Researcher: The target is a winged helix-turn-helix transcriptional regulator from Burkholderiales, with the sequence MATKKSNGELVVKGASSGNLTSLNNQQVAAQLHALAEQVQTGAIRGYEFKQTANSVSFTVDSADGKQRIIKKETVLSGLVRRQTDHVAQQPPAERRKVVKELAQEGLSQVEIAKRTLRSQKTISNDIQKLKDDGEL
The binder is an 84-residue minibinder, and the starting design reads MSLEERIERAAAKLYVVFYIAYGGDPEKAARETENMKSQLLHLLENIINQPDKETALSHLRFVEELVDDLEKIAEIAKKKVESQ

Structure prediction before any mutation:
Amino acid sequence: MATKKSNGELVVKGASSGNLTSLNNQQVAAQLHALAEQVQTGAIRGYEFKQTANSVSFTVDSADGKQRIIKKETVLSGLVRRQTDHVAQQPPAERRKVVKELAQEGLSQVEIAKRTLRSQKTISNDIQKLKDDGEL
Amino acid sequence: MSLEERIERAAAKLYVVFYIAYGGDPEKAARETENMKSQLLHLLENIINQPDKETALSHLRFVEELVDDLEKIAEIAKKKVESQ
């Protein structure tokens, strides 16, 4: 007569990890595509290759200076860490949330400026405001 | 093909990216292409001379992936110019 389907089994198994892997791959592809699209609007300016004793990084800026991609690899004993940061310029209130988090991670003001697309002076002012507000 | 030759090839392909970036100025595009090539080759030299072999090998694989990414960027830019 009617085919039975178990709703309880569907609820538990429908939240598999496979979707998370697929989303990460789409995010990487979207970042590369967005960078390439910015080439077409009249310039990639500002690229950098940087190396330390245990790290290598590559940075590319959009022509309008509002987006940046940072790809970095750091090698430690028993750990290879790869990071990809897609940075979009944000209004001051949203920017200061990022500044607070990165400062709490111990990044220097120069490193925070790189990851917020603002001058070190702007970041210094952000940090002072956060301290004045009791958030740092 | 060696990673050095792949770097030279990728940088040459990026000429079109810089040509667009500098408003069709071939001399500025060539200069920026050469700058990118030189920086990548310098990075490779530093990686090869890295005293920790495990670190050097890991960074070489990372640079191979970066070169692949740069070639993809160049191909997207080339296709957009050709489709006009």
Where do the two meet?

Modeller: The binder's three helices lie across a target surface built from a loop, T41 to I44, and neighbouring strands. Helix 1 reaches I44 and Y47. Helix 2 runs along Y47, F49, Q51 and V56. Helix 3 covers V56, F58 and V75, with charged target residues K71, E73 and R82 nearby. Structures and outcomes here are all computed; no experiment has tested any of them. A replacement joins the working design only when predicted binding improves.

Researcher: The first step is E65R, on helix 3. What does E65 do beforehand?

Modeller: It forms a salt bridge with target R82. Computed binding stays level with the replacement, so E65 remains. R65 pairs with target E73 instead, but sits near R82, which is also positive. One salt bridge replaces another, and the repulsion may offset any benefit.

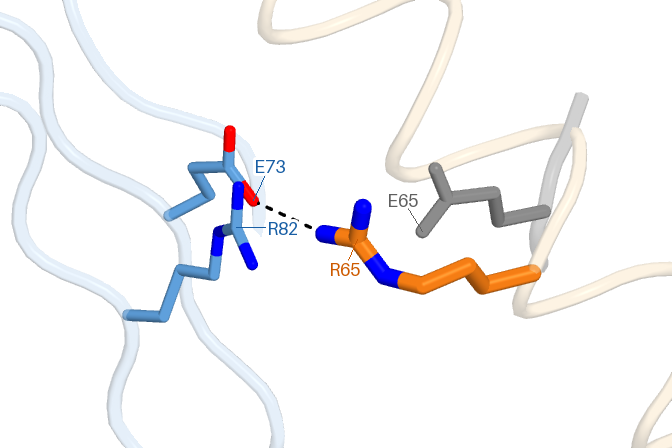
E65R, with the old side chain gray, the new one orange, and target E73 and R82 blue. Throughout, dashed lines are the polar contacts of just the one model drawn; some don't hold up in repeat predictions, and the text doesn't count them.

Researcher: The next step joins L40V/L43K/S58N. L40 lies against target F49, L43 against Q51 and V56, and S58 hydrogen-bonds to E73.

Modeller: A large predicted loss, and the working design is unchanged. The model finds no reliable binding arrangement, so there are no new contacts to read. Lysine's charge is a plausible problem where L43 met V56, but the three replacements can't be separated.

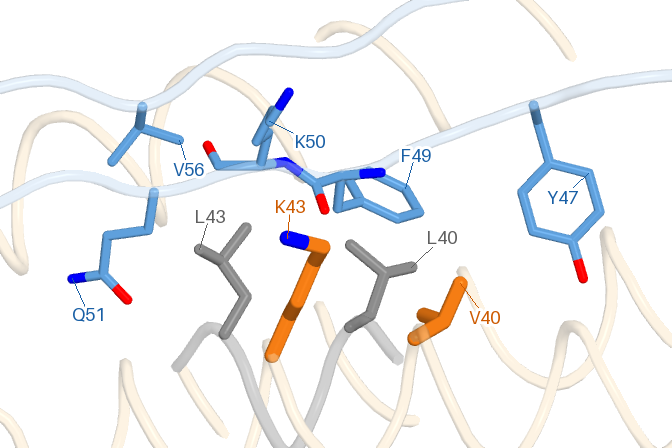
L40V and L43K laid onto the earlier pose, near target Y47, F49, K50, Q51 and V56.

Researcher: Then Q50N, in the loop between helices 2 and 3. Q50's side chain hydrogen-bonds to the backbone of target A53.

Modeller: Here there is a predicted gain, and N50 is carried forward. The shorter side chain keeps that hydrogen bond. The pose shifts: H59's side chain picks up the backbone of target S55, while H59's own backbone lets go of E73. That is a trade, so the contacts don't clearly explain the gain.

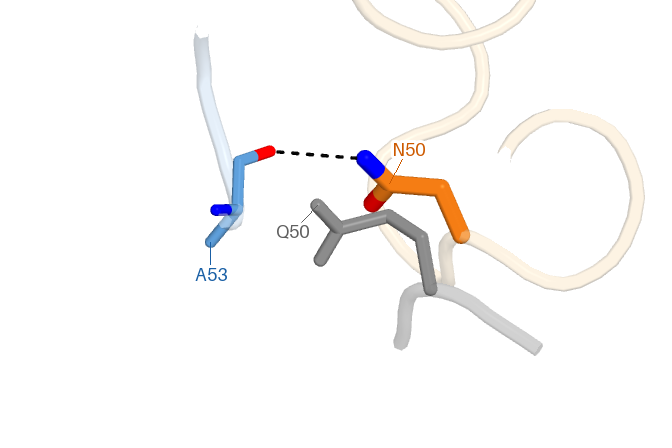
Q50N beside target A53.

Researcher: With N50 in place, the step is E32L/T55H/H59N. What is at stake?

Modeller: E32 hydrogen-bonds to target Y47, and T55 touches V75. H59 lies against S55, V56, E73 and V75, with side-chain hydrogen bonds to E73 and the S55 backbone. Computed binding goes down sharply, and all three replacements are dropped. Again the model can't place the binder dependably. Leucine cannot replace E32's side-chain hydrogen bond, which may contribute, but no single change can be blamed.

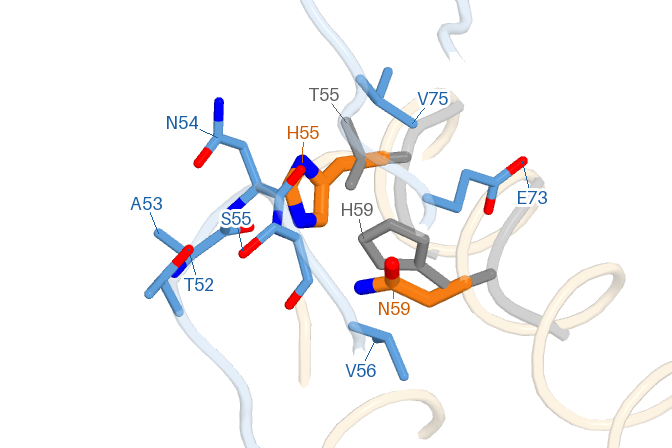
T55H and H59N laid onto the earlier pose, near target T52, A53, N54, S55, V56, E73 and V75.

Researcher: Next is I20M/L40F/L43S/E65R. I20 touches target A43; the other three still meet F49, Q51 with V56, and R82.

Modeller: Another large predicted loss, so none is kept. No trustworthy pose emerges. Serine offers little greasy surface to V56, which may hurt, though the step doesn't isolate it. E65R alone was neutral in the starting design.

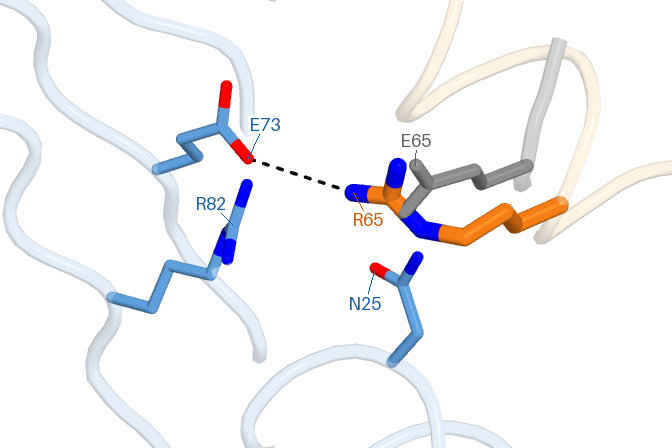
E65R near target N25, E73 and R82.

Researcher: L40F returns in the following step, now as V17P/M36F/L40F. V17 rests on target I44, M36 on Y47 and F49, and L40 on F49.

Modeller: This time computed binding goes up, and all three enter the working design. P17 touches A43 and I44 and shares a backbone-to-backbone hydrogen bond with I44. F36 keeps its backbone hydrogen bond to Y47 and extends its contact to F58; F40 stays on F49. Broad aromatic rings probably suit this aromatic patch, but the gain belongs to the set.

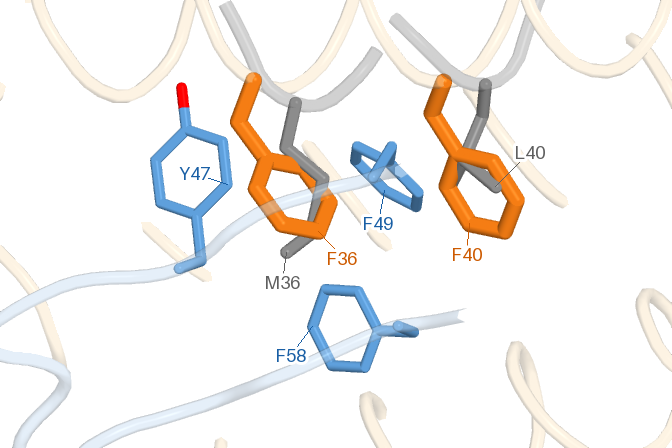
M36F and L40F beside target Y47, F49 and F58.

Researcher: What about N35S? N35 only grazes target Y47.

Modeller: No predicted change, so N35 stays. S35 grazes Y47 in the same way. Elsewhere, F62 gains contact with S57 and H59 loses its backbone hydrogen bond to E73. The position is probably too marginal for this swap to matter.

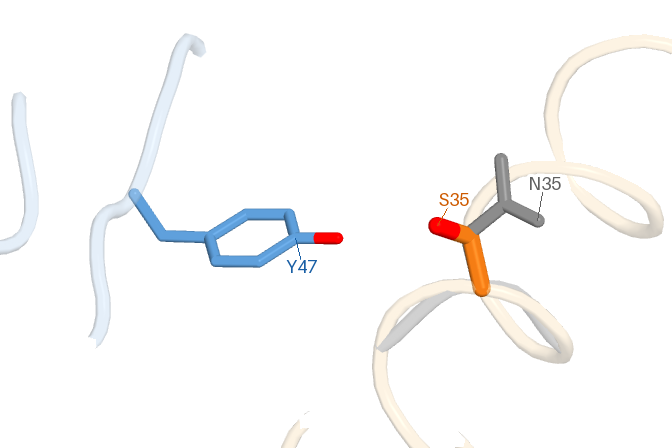
N35S near target Y47, with the old binder laid onto the new pose.

Researcher: Then E32I/E54W/K72N. E32 hydrogen-bonds to target Y47 and lies against it, E54 has no lasting contact, and K72 touches A36.

Modeller: The predicted loss is large, and the working design stands. I32 merely skims Y47, W54 reaches V80, and N72 moves to target L32. Isoleucine cannot make E32's side-chain hydrogen bond, and the tryptophan's new contact doesn't appear to compensate. The shares remain unknown.

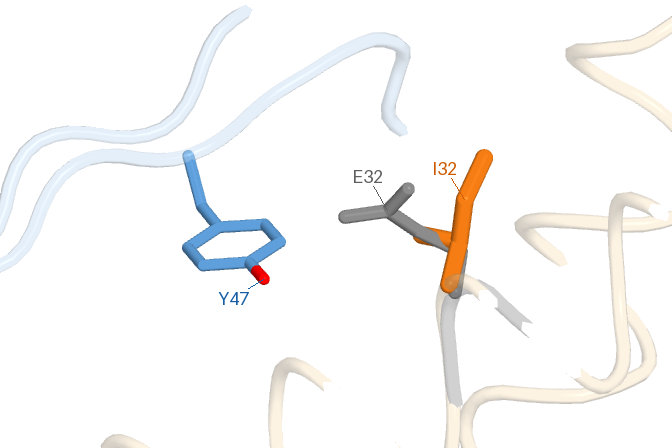
E32I near target Y47, with the old binder laid onto the new pose.

Researcher: The next step is A21G/T55V/K72R. A21 is only lightly in contact with target A43, I44 and R45; T55 and K72 meet V75 and A36.

Modeller: Together they bring a predicted gain and are carried forward. G21's backbone hydrogen-bonds to R45, V55 stays on V75, and R72 spans H33 and A36. Y22 now contacts R45 and its backbone, while E32 loses its hydrogen bond to Y47. Valine is greasier than threonine, a likely match for V75, but the step doesn't isolate it.

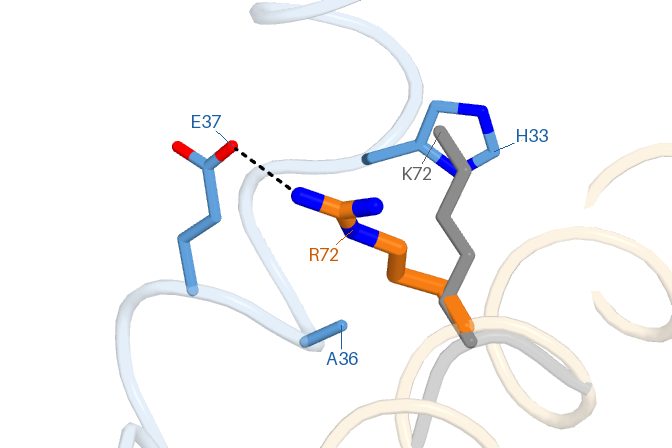
K72R near target H33, A36 and E37.

Researcher: Now Y22K/F40W/R72K. Y22 lies against target R45 and hydrogen-bonds to its backbone, F40 covers F49, and R72 touches H33 and A36.

Modeller: Computed binding falls a long way; nothing is adopted. K22 just brushes G42, W40 leaves F49 for F58, and K72 shifts to L32. F36 also loses F49. Lysine lacks tyrosine's ring and brings positive charge near R45, a possible part of the loss.

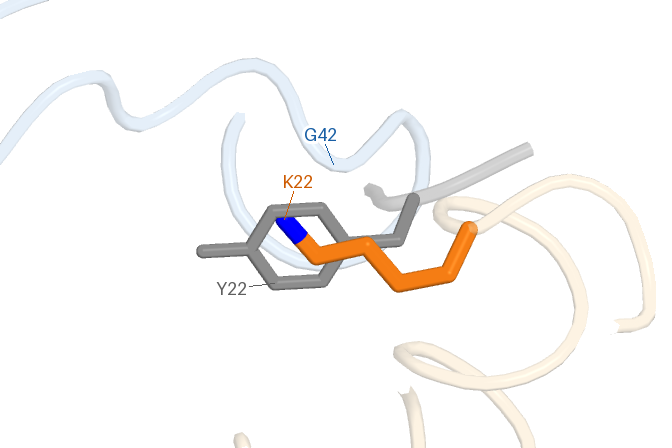
Y22K near target G42, with the old binder laid onto the new pose.

Researcher: Four replacements come next: P17A/Y22H/E32M/Q39E. What do the old residues hold?

Modeller: P17 touches target I44 and bonds to it backbone to backbone. Y22 holds R45, E32 has only a faint contact with Y47, and Q39 hydrogen-bonds to Y47 while resting on it and F49. The set gives a predicted gain and becomes part of the working design. A17, H22 and E39 preserve their predecessors' contacts, while M32 settles against Y47. Methionine's greasy side chain may suit that ring better than a glutamate no longer bonded to it, though credit stays shared.

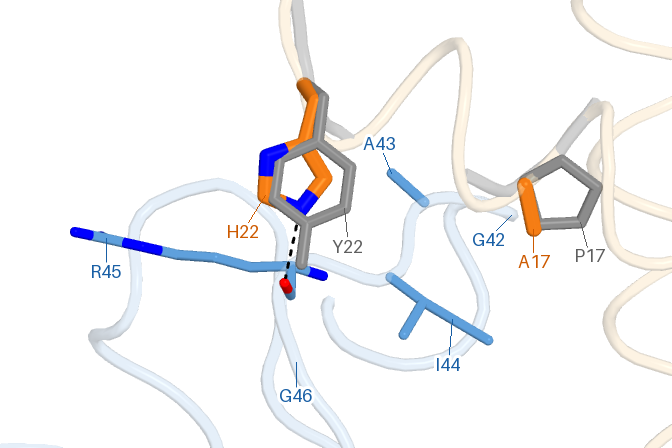
P17A and Y22H near target G42, A43, I44, R45 and G46.

Researcher: On that design, the step is F18N/E65L/L70Y. F18 sits against target I44 and Y47, E65 bridges to R82, and L70 covers F58.

Modeller: A large predicted loss follows, so the old residues stay. N18 has only slight contact with I44, and L65 with R82; Y70 still covers F58. A17 and M32 also lose their main contacts. Small, polar asparagine is a poor stand-in for a greasy ring, and leucine cannot form a salt bridge. Either could contribute.

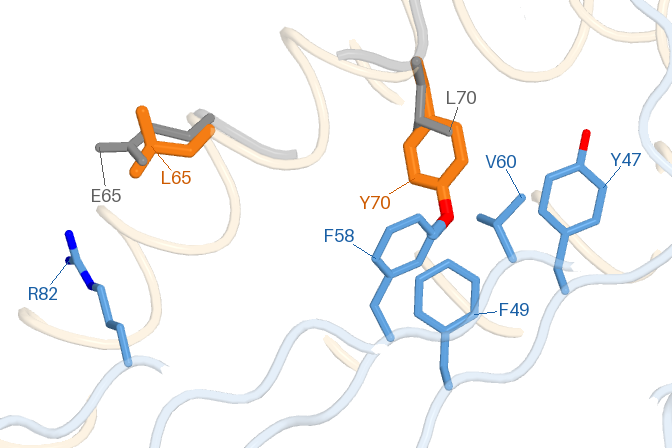
E65L and L70Y near target Y47, F49, F58, V60 and R82, with the old binder laid onto the new pose.

Researcher: And A17G/F40Y/L70A/I76F? A17 touches target I44, F40 F49, L70 F58, and I76 the loop from Q40 to G42.

Modeller: Computed binding drops heavily, and the step is rejected. G17 keeps its backbone bond but not its side-chain contact. Y40 remains on F49, A70 loses F58, and F76 only skims G42. Alanine is probably too small to replace leucine at F58, but four changes are tangled here.

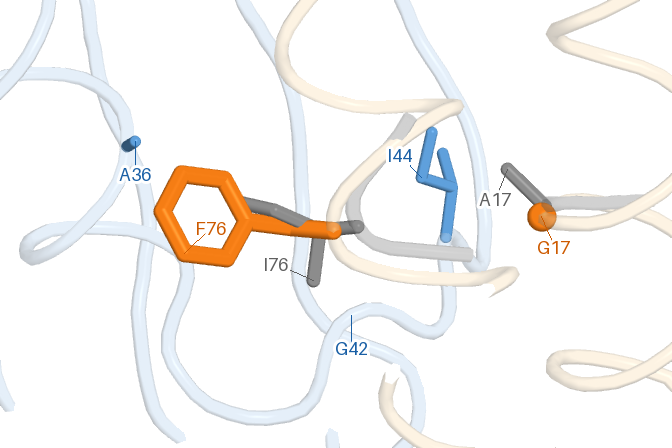
A17G and I76F near target A36, G42 and I44, with the old binder laid onto the new pose.

Researcher: Next, F18I/I20W/E39Y. F18 meets target I44 and Y47, I20 meets A43, and E39 hydrogen-bonds to Y47 while touching F49.

Modeller: Again the predicted loss is large, with no change to the working design. I18 and W20 have only marginal contact with I44 and A43. Y39 still covers Y47 and F49 but lacks the hydrogen bond. Tryptophan may be too bulky beside A43; the step can't confirm it.

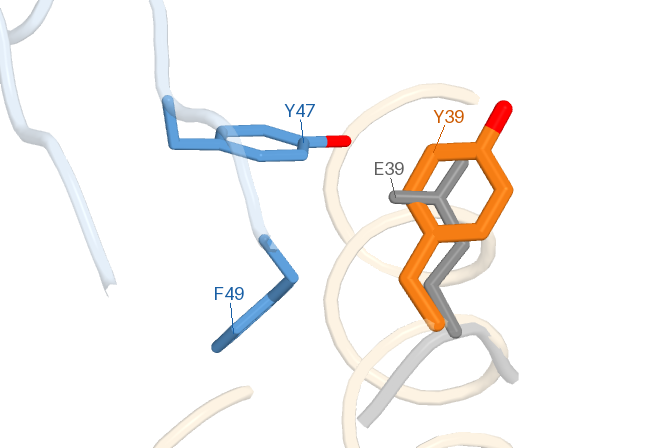
E39Y near target Y47 and F49, with the old binder laid onto the new pose.

Researcher: How does L14V/I47T/A77N fare? L14 is at the fringe of target I44, I47 covers V56, and A77 touches G42.

Modeller: It brings a predicted loss and goes no further. V14 changes little. T47 hydrogen-bonds to Q51 but gives up V56, and N77 hydrogen-bonds to G42's backbone. The new polar contacts apparently don't repay the lost greasy ones, including I73's contact with I44.

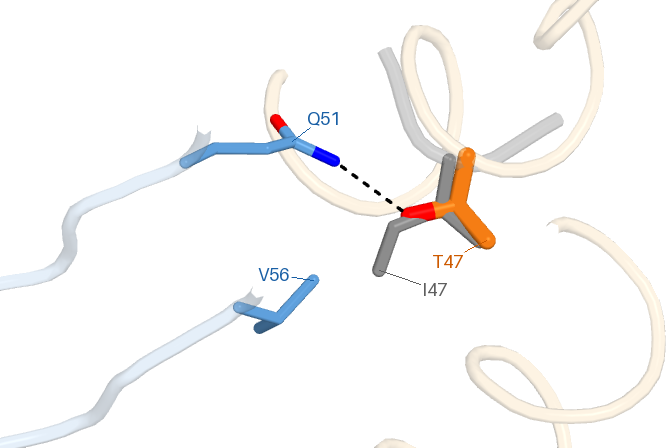
I47T near target Q51 and V56.

Researcher: F40Y now stands alone. F40 lies on target F49.

Modeller: Computed binding goes down, so F40 stays. Y40 keeps the same listed contact, which leaves the loss unexplained by contacts. The added polar hydroxyl may be unwelcome in greasy surroundings.

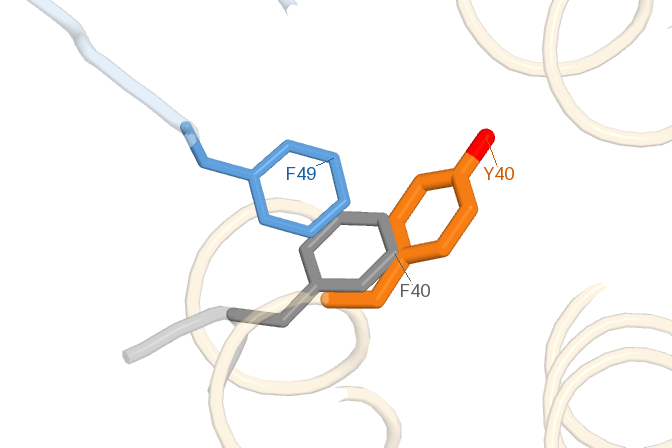
F40Y beside target F49.

Researcher: Then G21P/L43Y/I47A. G21 lightly touches target A43, I44, R45 and A63; L43 covers F49, Q51 and V56; I47 rests on V56.

Modeller: A predicted loss, and the working design holds. P21 gains fuller contact, and Y43 adds hydrogen bonds to Q51 and S57. A47, however, loses V56, and M32 loses Y47. Alanine's small size may leave V56 poorly covered, though the three effects are mixed.

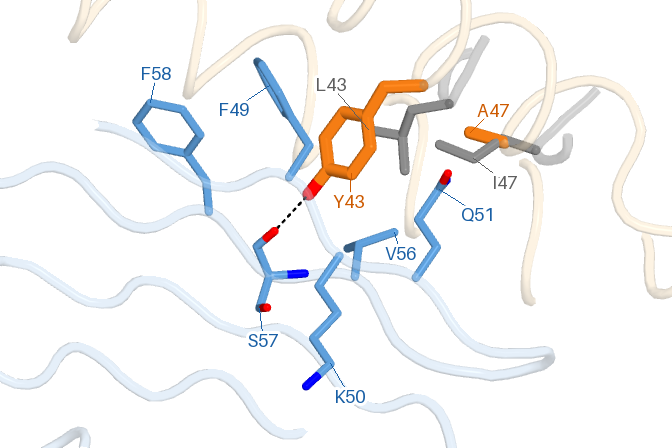
L43Y and I47A near target F49, K50, Q51, V56, S57 and F58.

Researcher: What of H59R? H59 touches target S55, V56 and E73, and hydrogen-bonds to E73 through both backbone and side chain.

Modeller: Predicted binding worsens, so histidine remains. R59 hydrogen-bonds to Q51 and to the backbones of T52, A53 and S55, but loses E73. N46 loses Q51 and I47 loses V56. The longer arginine probably disturbs its neighbours, at a cost its new bonds don't cover.

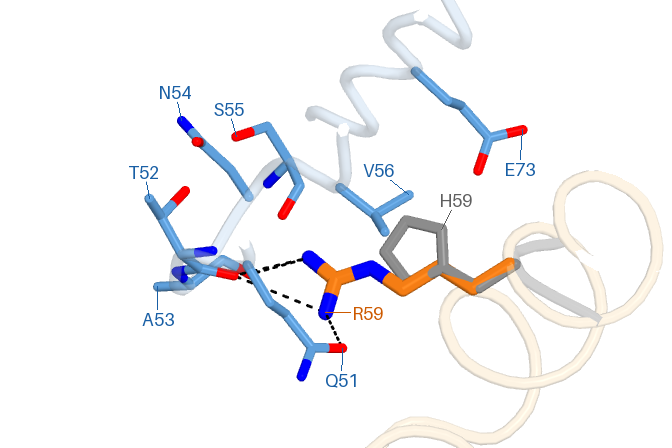
H59R near target Q51, T52, A53, N54, S55, V56 and E73, with the old binder laid onto the new pose.

Researcher: And F36Y? F36 spans target Y47, F49 and F58, with a backbone hydrogen bond to Y47.

Modeller: This too is a predicted loss, and F36 is retained. Y36 keeps the backbone bond, Y47 and F49, but not F58. E39 also loses F49. Tyrosine's extra polarity may fit this greasy patch less well.

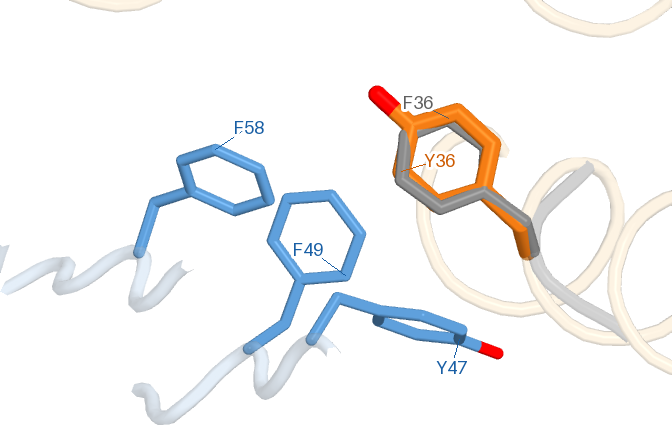
F36Y near target Y47, F49 and F58.

Researcher: That is the last step. Which design comes out best?

Modeller: The one completed by P17A/Y22H/E32M/Q39E, which also carries Q50N, M36F/L40F and A21G/T55V/K72R. Its predicted gain over the start is large. The sequence is MSLEERIERAAAKLYVAFYIGHGGDPEKAARMTENFKSEFLHLLENIINNPDKEVALSHLRFVEELVDDLERIAEIAKKKVESQ

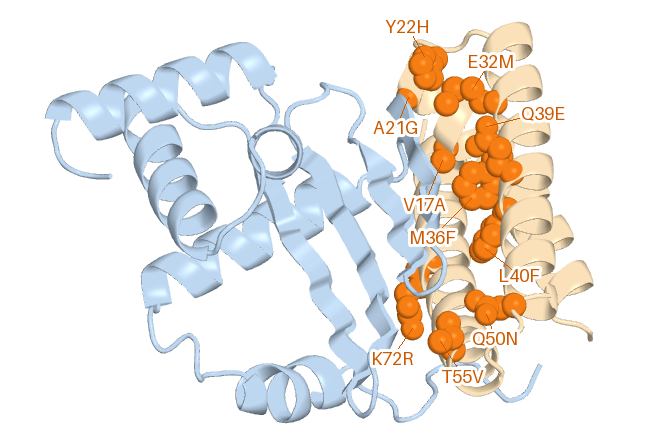
The whole final complex, with the target pale blue, the binder pale orange, and side chains that differ from the start as orange spheres.

Researcher: What does this target want from a binder?

Modeller: The predictions favor a greasy, partly aromatic core on helix 2. F36 and F40 serve target Y47, F49 and F58, and tyrosine loses at either position when tried alone. L43 and I47 cover V56; polar or smaller substitutes there appear only in losing sets, as does the larger Y43. M32 suits Y47 in the final setting, again as part of a set.

On helix 1, F18 looks worth keeping for I44 and Y47, while A17 and H22 maintain contacts with I44 and R45. On helix 3, V55 meets V75 and L70 meets F58, though no step isolates either.

Around that core, polar partners need matching. H59 serves E73, and arginine alone is worse there. E65 complements R82, yet its reversal to arginine is neutral in the starting design, so that preference is weak. S58 and D69 pair with E73 and K71, but S58 changes only within a losing set and D69 is never tested. N50 is favored over glutamine at the A53 backbone.

The main things to avoid are polar groups added to the aromatic patch, and new hydrogen bonds bought by giving up greasy contact or the hold on E73.